# Interface mutations in an antibody Fv designed against a Sordariomycetes integrase

The target is an integrase from Sordariomycetes, possibly a single domain of it: MAKKHNKKLAIVRQWNQYIQDGALENWQRLLKDLGLEGEFRSKNQCRKALKKIWVNIYDFLEAVKVGKPVPRFKTEAELSHYTLRTDRVFPKKHITKGSPLANLMAHIVG

The starting Fv, numbered sequentially along each chain, is: VH: EVQLQQSGADLVKPGASVKLSCTASGFTFTSQLIHWVKQRPEQGLEWIGRINPDMDSTKYDPKFQGKATITTDTSSNTAYLQLSSLTSEDTAVYYCASDYFFPGAYMEYWGQGTSVTVSS VL: DIQMTQSPASLSASVGETVTITCRASGNIDNLLAWYQQKQGKSPQLLVYSASNLADGVPSRFSGSGSGTQYSLKINSLQPEDFGSYYCQHLYKLPTTFGGGTKLEIK

A model of the two together, with the target as the first chain:
Amino acid sequence: MAKKHNKKLAIVRQWNQYIQDGALENWQRLLKDLGLEGEFRSKNQCRKALKKIWVNIYDFLEAVKVGKPVPRFKTEAELSHYTLRTDRVFPKKHITKGSPLANLMAHIVG
Amino acid sequence: EVQLQQSGADLVKPGASVKLSCTASGFTFTSQLIHWVKQRPEQGLEWIGRINPDMDSTKYDPKFQGKATITTDTSSNTAYLQLSSLTSEDTAVYYCASDYFFPGAYMEYWGQGTSVTVSS
Amino acid sequence: DIQMTQSPASLSASVGETVTITCRASGNIDNLLAWYQQKQGKSPQLLVYSASNLADGVPSRFSGSGSGTQYSLKINSLQPEDFGSYYCQHLYKLPTTFGGGTKLEIK
């Protein structure tokens, strides 16, 4: 296993630890960590709030780990170009259907 | 302050290989992309490829696939460019440049360049 | 892959004149374009990033503009230290490519 493979396996593990079982409380924590204000009483409300949030998952988890604000991009295009340029791409085969990651990743074209 | 120090000039024979180095200081090495750029005498700039040391991830211009190999040694904050099967077309100055992830996509800091001369 | 067409290839101008260098991309690059200056015998130096933002320490007589596929670098009131070569580069996707360059000679 090369170092770059280990980094991508590590990010999958870090995300799984962060989102746990994907219950509503974990979705609510995600939105709070993104700095989104409001009461989100269902996963559907959370999904709608995530619709135009442009973040790189590596940047998100790094920022949360150290308690810093999460960097956000202004557009989907900026996020996509950054993600592909850096190869900080979350492995698509490890995205659980219906998870918040699916919503955040739906806008990234590889 | 960011500095990229490149290895000295090389005179090499056709068919040989050469490995150029680029040592970074003044920043966290794993927070930058390191690019390599070729400039033949009196010619323009050609992008060779880049490495993300944090991801150990490389990308190349297709024209340099098989010619160039980019690696890093994170313990010494050094990126390397290896050129194989050298020909006169490889005679050039080679630059490394750092590209801070965000914001903006640009090569902000450049090394001083390394001259490679391939003589028959 | 996106090709950059830079013009003119060479340009002669006098101190105090204003010049414009252009780059055309073969496809939309969403303002992800940089301009570099390379003085003779030196490394390239970043002048402009994201099409229109001046890098730190770059004199205000330089300006970048454009959108989509058409971009320009303007140099007002040329100074003796401005001669050299200028390159654009798109950073929209990999591979990134440079324009062919413009050699600016001061009369």

Nothing here was measured in a laboratory: every structure is computed, and every effect is judged from the predicted interface.

## 1. VH F101L and F102Y

Mutating two neighbours in CDR-H3, VH F101L and F102Y, is predicted to stabilize the complex. The starting design has no reliable binding pose, whereas this candidate docks. VH L101 packs against target T86 and hydrogen-bonds through its backbone to target R85. VH Y102 lies against target P71, F73 and Y82, a nonpolar patch well suited to a ring, and hydrogen-bonds to the backbone of target R72. The separate contributions are unknown, and both mutations pass into the new parent.

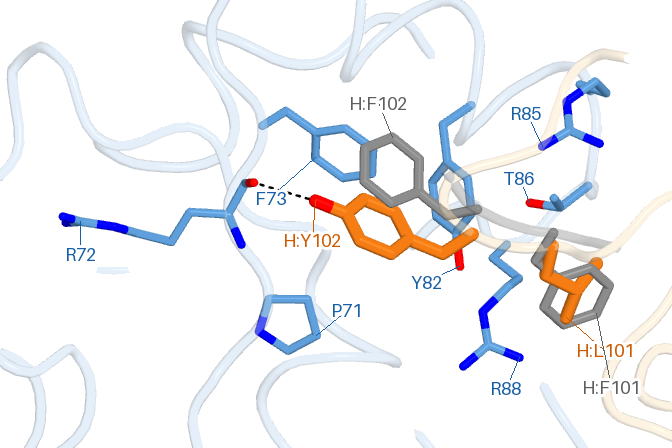
VH F101L and F102Y near target F73, Y82, R85 and T86, with old side chains gray, new ones orange and target residues blue. Each close-up shows one of several predicted models, with close polar atoms joined by dashes; a bond that most other predictions lack is treated as absent in the text.

## 2. VH D54L and L101W

With VH D54L in CDR-H2 and L101W in CDR-H3, the modelled interaction gets much weaker. In the parent, VH D54 forms salt bridges with target K7 and R88, despite the like charge of target E62 nearby. Leucine cannot make these pairs, and tryptophan puts far more bulk beside target T86. Either could explain why no dependable pose remains. The parent is kept.

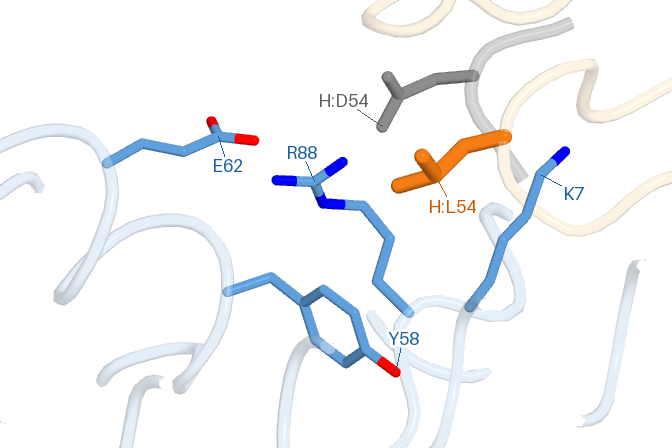
VH D54L with target K7, Y58, E62 and R88.

## 3. VH M55D and D56G

The CDR-H2 pair VH M55D and D56G is predicted to be very harmful. VH M55 packs among target K7, K8, Y58, D87 and R88, where its flexible, nonpolar chain can lie along the hydrocarbon parts of the long side chains. Aspartate is shorter and would bring a negative charge close to target D87. VH D56 only grazes target K3 and K4, so methionine seems the greater loss, though glycine may also loosen the loop. The candidate has no clear pose and is dropped.

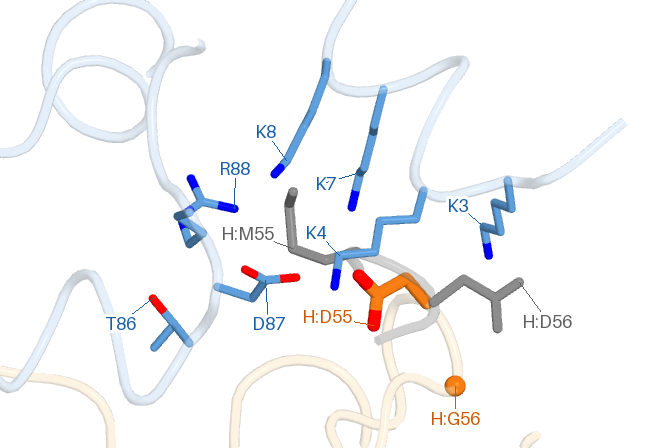
VH M55D and D56G with target K3, K4, K7, K8, D87 and R88.

## 4. VH M55H and A105E

Combining VH M55H with the CDR-H3 mutation VH A105E is expected to give a far weaker binder. Histidine replaces a pliable chain with a rigid, polar ring in the cleft around target Y58. VH A105 makes only a glancing contact with target R85, and although glutamate might seem a natural partner for that arginine, no convincing pose emerges. The cause cannot be assigned to either position, and the parent stands.

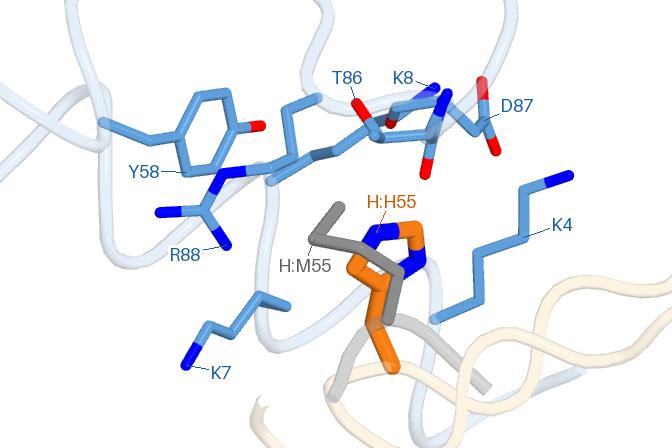
VH M55H laid onto the parent's pose, with target K7, K8, Y58, D87 and R88.

## 5. VH L33V

On its own, VH L33V in CDR-H1 is predicted to destabilize the complex severely. The leucine packs against target R85, and with valine the Fv no longer docks reliably. Valine is just one carbon smaller, but it branches closer to the backbone. Leucine's reach and shape may therefore help form the surface that receives the arginine, and it is retained.

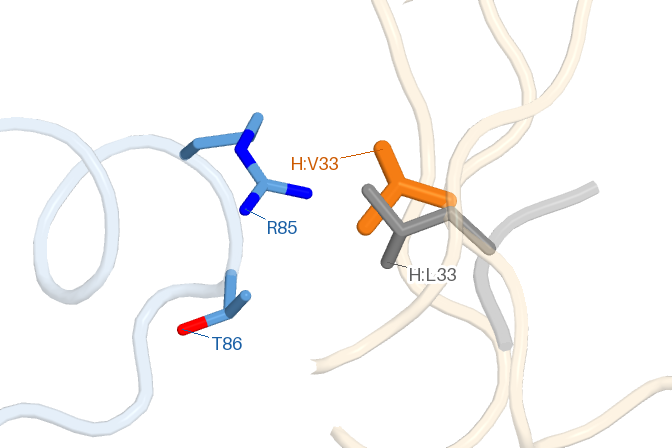
VH L33V with target R85 and T86.

## 6. VH L33V and S57G

When VH L33V is joined by VH S57G in CDR-H2, the modelled interaction is again much weaker than the parent's. VH S57 rests against target D87 and hydrogen-bonds to it, which glycine has no side chain to do. Since the valine alone already abolishes a reliable pose, this candidate shows only that glycine fails to restore one. Neither mutation is kept.

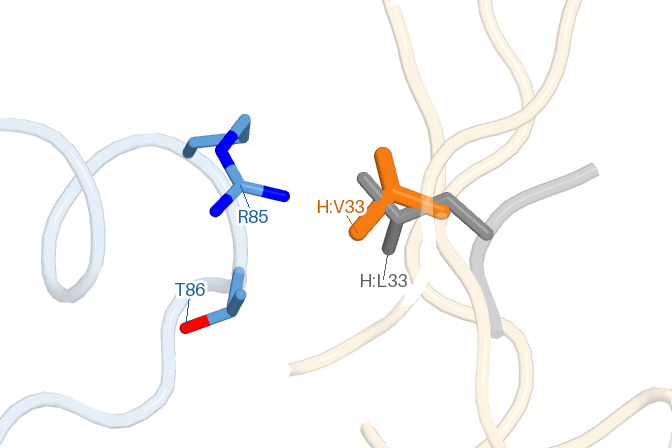
VH L33V with target R85 and T86.

## 7. VH D56E and S57G

VH D56E together with S57G is predicted to be highly harmful. The first keeps the charge and lengthens a side chain that scarcely reaches target K3 and K4. The second removes the hydroxyl that pairs with target D87 and makes CDR-H2 more flexible. That is a plausible reason for the loss of a settled pose, but the glutamate cannot be cleared. The parent is unchanged.

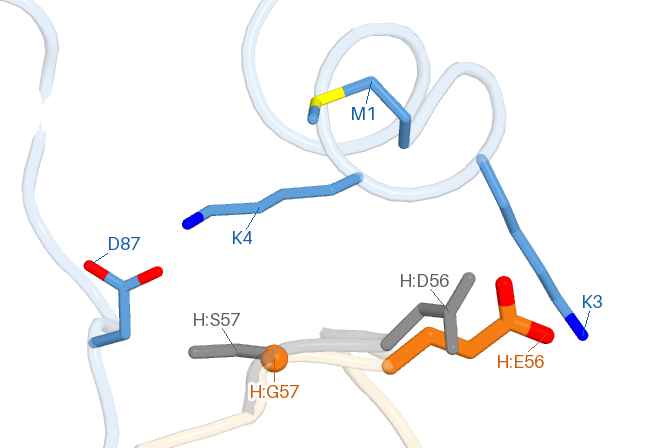
VH D56E and S57G laid onto the parent's pose, with target K3, K4 and D87.

## 8. VL L32Y

In CDR-L1, VL L32Y is predicted to stabilize the complex greatly. Both leucine and tyrosine pack against target H81, on the same helix as R85, and the only other difference is that VH Y102 loses touch with target P71. The contacts thus do not explain the size of the gain, although a flat aromatic ring may fit the histidine better than a branched chain. This candidate becomes the parent.

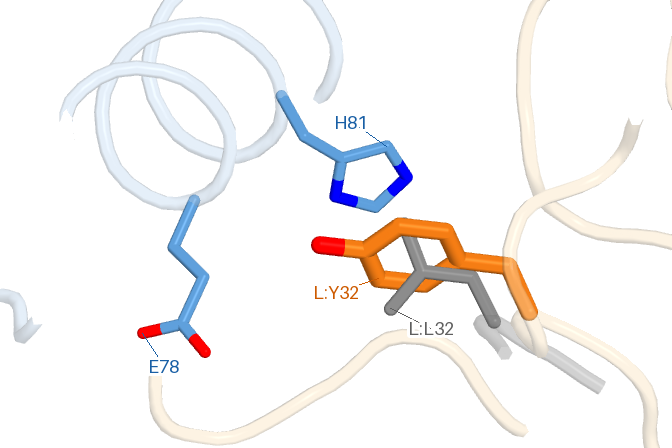
VL L32Y with target E78 and H81.

## 9. VH L101V and A105W

The CDR-H3 mutations VH L101V and A105W yield what is expected to be a much weaker binder. Valine still packs on target T86 and also meets Y82, while tryptophan extends the contact of VH A105 from target R85 to H81. However, the backbone hydrogen bonds from VH positions 100 and 101 to target R85 disappear. The new side chains probably displace the loop, and their extra packing does not compensate. Both are discarded.

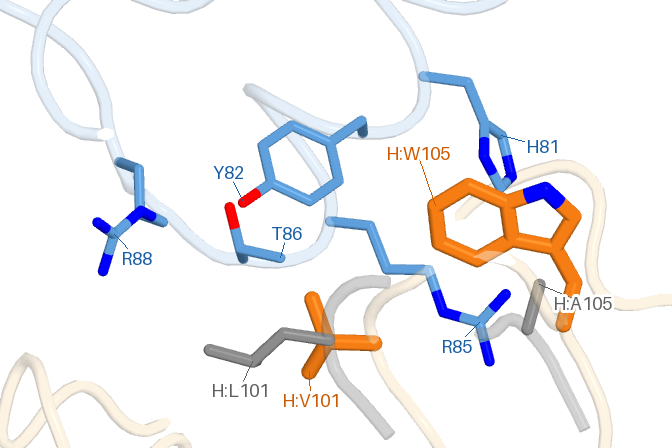
VH L101V and A105W with target H81, Y82, R85 and T86.

## 10. VL L91F and L94Y

With VL L91F and L94Y in CDR-L3, the modelled interaction gets stronger. VL F91 keeps the backbone hydrogen bond that leucine made to target H81. VL L94 had no consistent contact, but tyrosine packs on target R85 and hydrogen-bonds to its backbone, a role that suits a long ring with a polar tip. VH P103 also gains a backbone hydrogen bond to that arginine. The tyrosine is the likelier contributor, though it is not tested alone, and both mutations are carried forward.

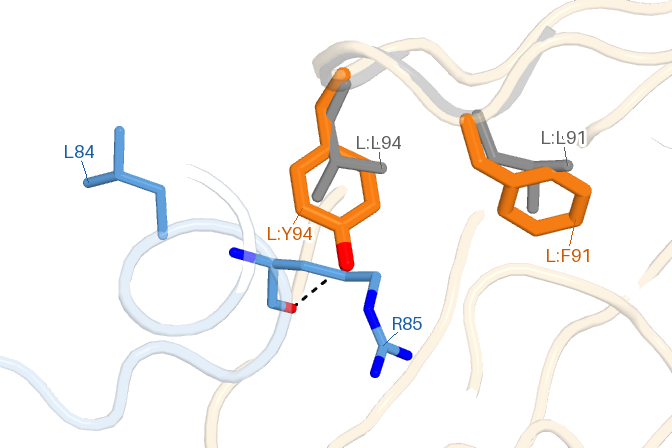
VL L91F and L94Y with target L84 and R85.

## 11. VH N52S

VH N52S in CDR-H2 is predicted to destabilize the complex. The asparagine hydrogen-bonds to the backbone of target T86, whereas serine, also polar but apparently too short, hardly reaches that residue. VH D54 gains a backbone hydrogen bond to target K7, but VH P103 loses its bond to target R85. Asparagine stays.

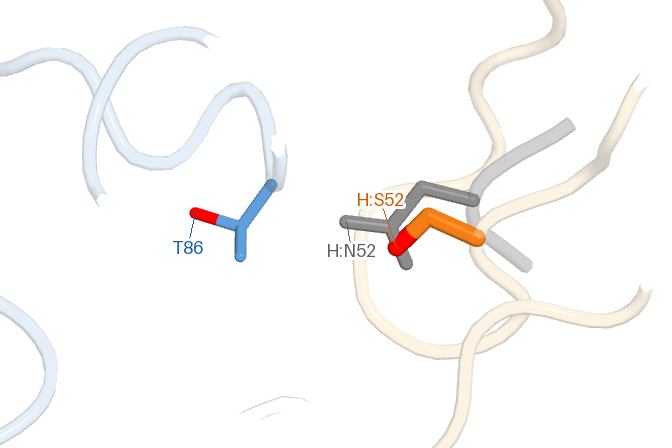
VH N52S with target T86.

## 12. VH D56E and D99N

Pairing VH D56E with VH D99N in CDR-H3 is predicted to be very harmful. The residue at VH 56 shifts from target K4 to K3. Asparagine keeps the shape of VH D99 but lacks its charge, and the salt bridge to target R85 is lost, along with that arginine's bonds to the backbone of VH Y100 and P103. New salt bridges from VH R50 and K59 to target D87, and a backbone bond from VH G104 to target R85, do not make up for it. The missing charge is the likelier cause, though VH D56E may contribute. The candidate is set aside.

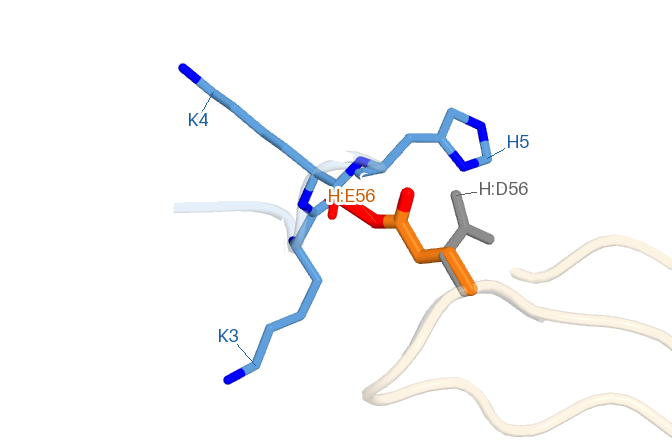
VH D56E with target K3, K4 and H5.

## 13. VH L33D

The single mutation VH L33D makes the modelled interaction far weaker. In this parent the leucine only brushes target R85, and aspartate does the same without forming a salt bridge. VL Y94, meanwhile, loses its hydrogen bond to that arginine's backbone. Taken with the valine result, this suggests that leucine supports the surrounding binding site in a way that neither a shorter nor a charged residue can. The parent is retained.

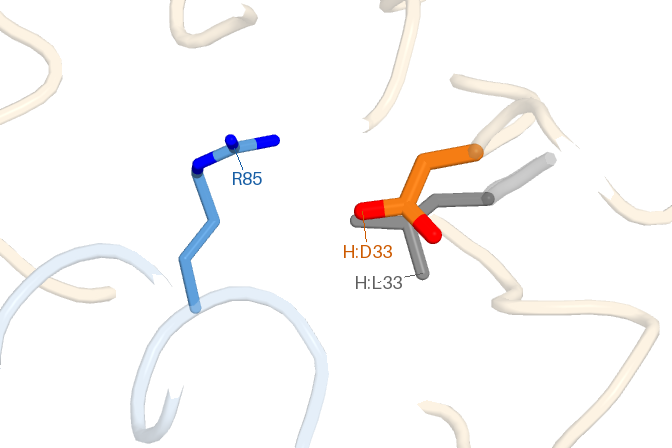
VH L33D with target R85.

## 14. VH D54R

Reversing a charge with VH D54R is expected to produce a much weaker binder. The arginine packs on target E62 and forms a salt bridge with it, but gives up the bridges to target K7 and R88 and sits near the like charge of the latter. VH M55 loses target K7 and K8, and VH Y100 its bond to target R85. The compensating contacts of VH R50, K59 and G104 seen in candidate 12 recur, again without rescue. This mostly basic site appears to want an acid, and aspartate is kept.

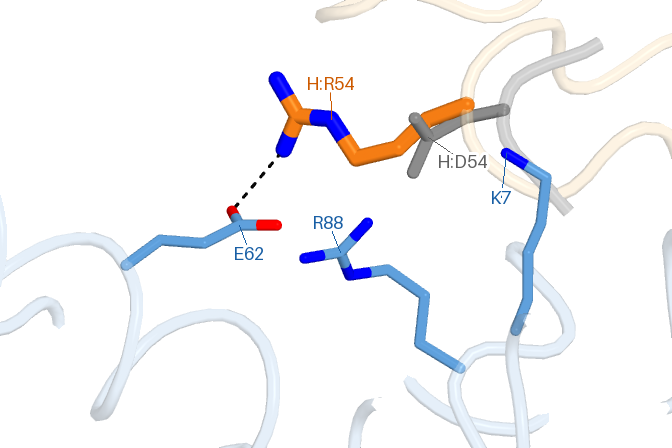
VH D54R with target K7, E62 and R88.

## 15. VH L101Y and Y102H

VH L101Y with Y102H is predicted to be harmless, though no improvement. VH Y101 packs on target Y82, T86 and R88, while VH P103 takes over the contact with target F73 that VH Y102 made. The backbone bonds to target R85 from VH positions 100, 101 and 103 give way to one from VH H102. CDR-H3 seems able to cover the same surface in a different arrangement. The parent remains in place.

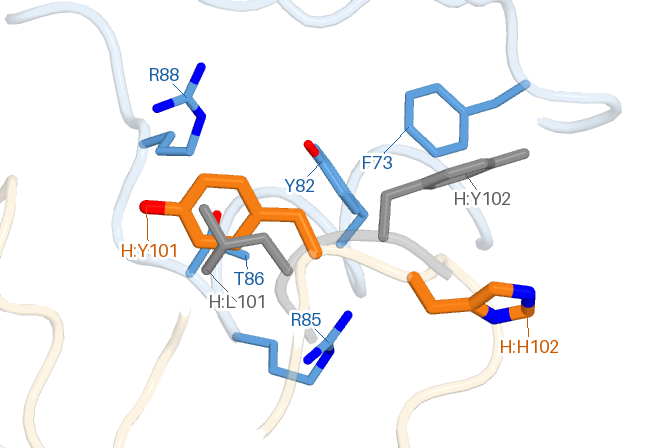
VH L101Y and Y102H with target F73, Y82, R85, T86 and R88.

## 16. VH M55L and Y102F

After VH M55L and Y102F, the modelled interaction is essentially unchanged. Leucine keeps methionine's packing on target D87 and R88 but not on K7, K8 or Y58, and VH R50 and K59 form salt bridges with target D87. Phenylalanine covers target F73 and Y82 as tyrosine did, so the hydroxyl looks dispensable in this setting. With no gain, neither conservative mutation is adopted.

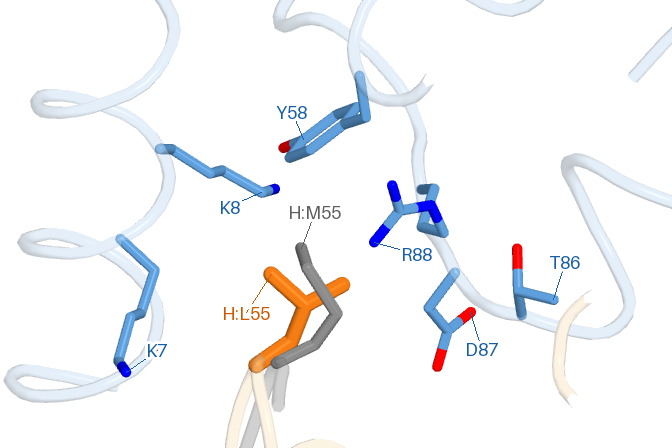
VH M55L with target K7, K8, Y58, D87 and R88.

## 17. VL Y92D

In CDR-L3, VL Y92D is predicted neither to stabilize nor to destabilize the complex. The tyrosine has only marginal contact with target H81, and aspartate hydrogen-bonds to it through the backbone. That two such different residues fare alike suggests the side chain contributes little here. The parent keeps its tyrosine.

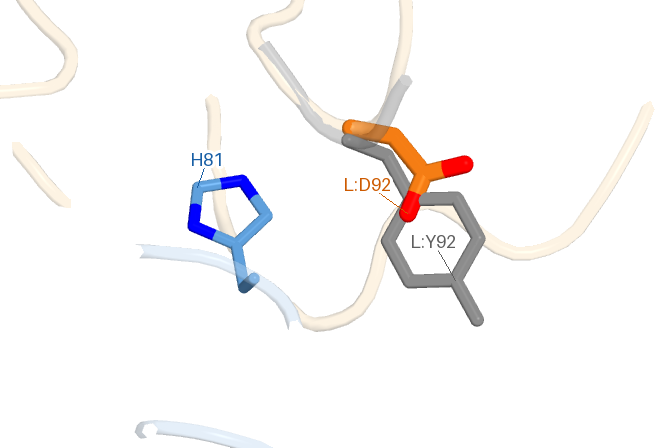
VL Y92D with target H81.

## 18. VH M55W and D99W

Introducing VH M55W and D99W is predicted to destabilize the complex drastically. One tryptophan must fit among target K7, K8, Y58, D87 and R88 in place of a slender methionine. The other removes the salt bridge to target R85. Crowding and lost charge could each explain why no trustworthy pose is found, and the candidate is rejected.

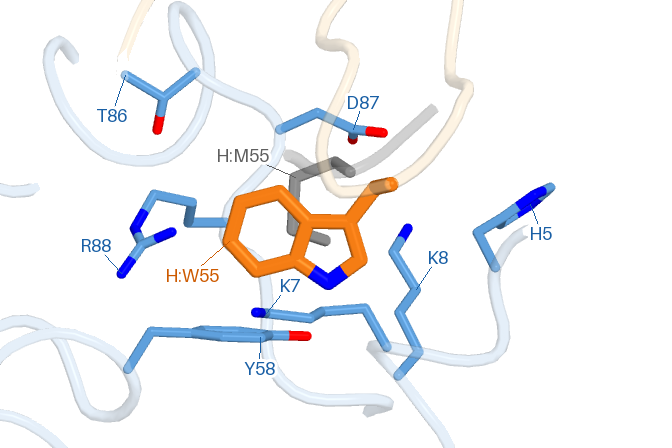
VH M55W laid onto the parent's pose, with target K7, K8, Y58, D87 and R88.

## The resulting design and what the target favors

The best design is candidate 10, which carries VH F101L and F102Y and VL L32Y, L91F and L94Y. It is expected to be a far stronger binder than the starting Fv, although its interface is predicted with only moderate confidence.

Its sequence is: VH: EVQLQQSGADLVKPGASVKLSCTASGFTFTSQLIHWVKQRPEQGLEWIGRINPDMDSTKYDPKFQGKATITTDTSSNTAYLQLSSLTSEDTAVYYCASDYLYPGAYMEYWGQGTSVTVSS VL: DIQMTQSPASLSASVGETVTITCRASGNIDNYLAWYQQKQGKSPQLLVYSASNLADGVPSRFSGSGSGTQYSLKINSLQPEDFGSYYCQHFYKYPTTFGGGTKLEIK

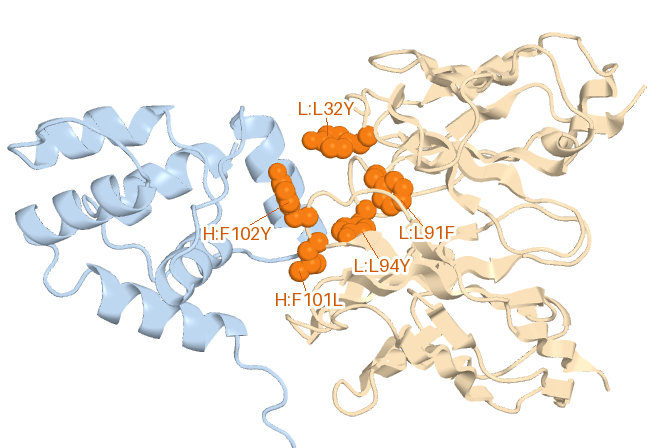
The final complex, with the target pale blue, the binder pale orange and side chains that differ from the start as orange spheres.

The predictions favor a binder built around target R85. That residue pairs with an acid at VH 99, hydrogen-bonds to the CDR-H3 backbone, and packs against VH A105 and VL Y94, while VH R50 and VL Y94 hold its backbone. Leucine is preferred nearby at VH 33. Along the same helix, they favor tyrosine at VL 32 against target H81 and asparagine at VH 52 to reach the backbone of target T86. An aromatic ring at VH 102 suits target F73 and Y82, with leucine at VH 101 on target T86, although tyrosine at 101 paired with histidine at 102 serves about as well.

Around target K7, D87 and R88, the predictions favor aspartate at VH 54, a nonpolar, non-aromatic chain such as methionine or leucine at VH 55, and probably serine at VH 57. VL 92 appears permissive. The clearest things to avoid are valine or aspartate at VH 33, serine at VH 52 and arginine at VH 54. On the less certain evidence of paired mutations, the predictions also disfavor removing the charge at VH 99, glycine at VH 56 or 57, an acid or a ring at VH 55, and tryptophan in CDR-H3.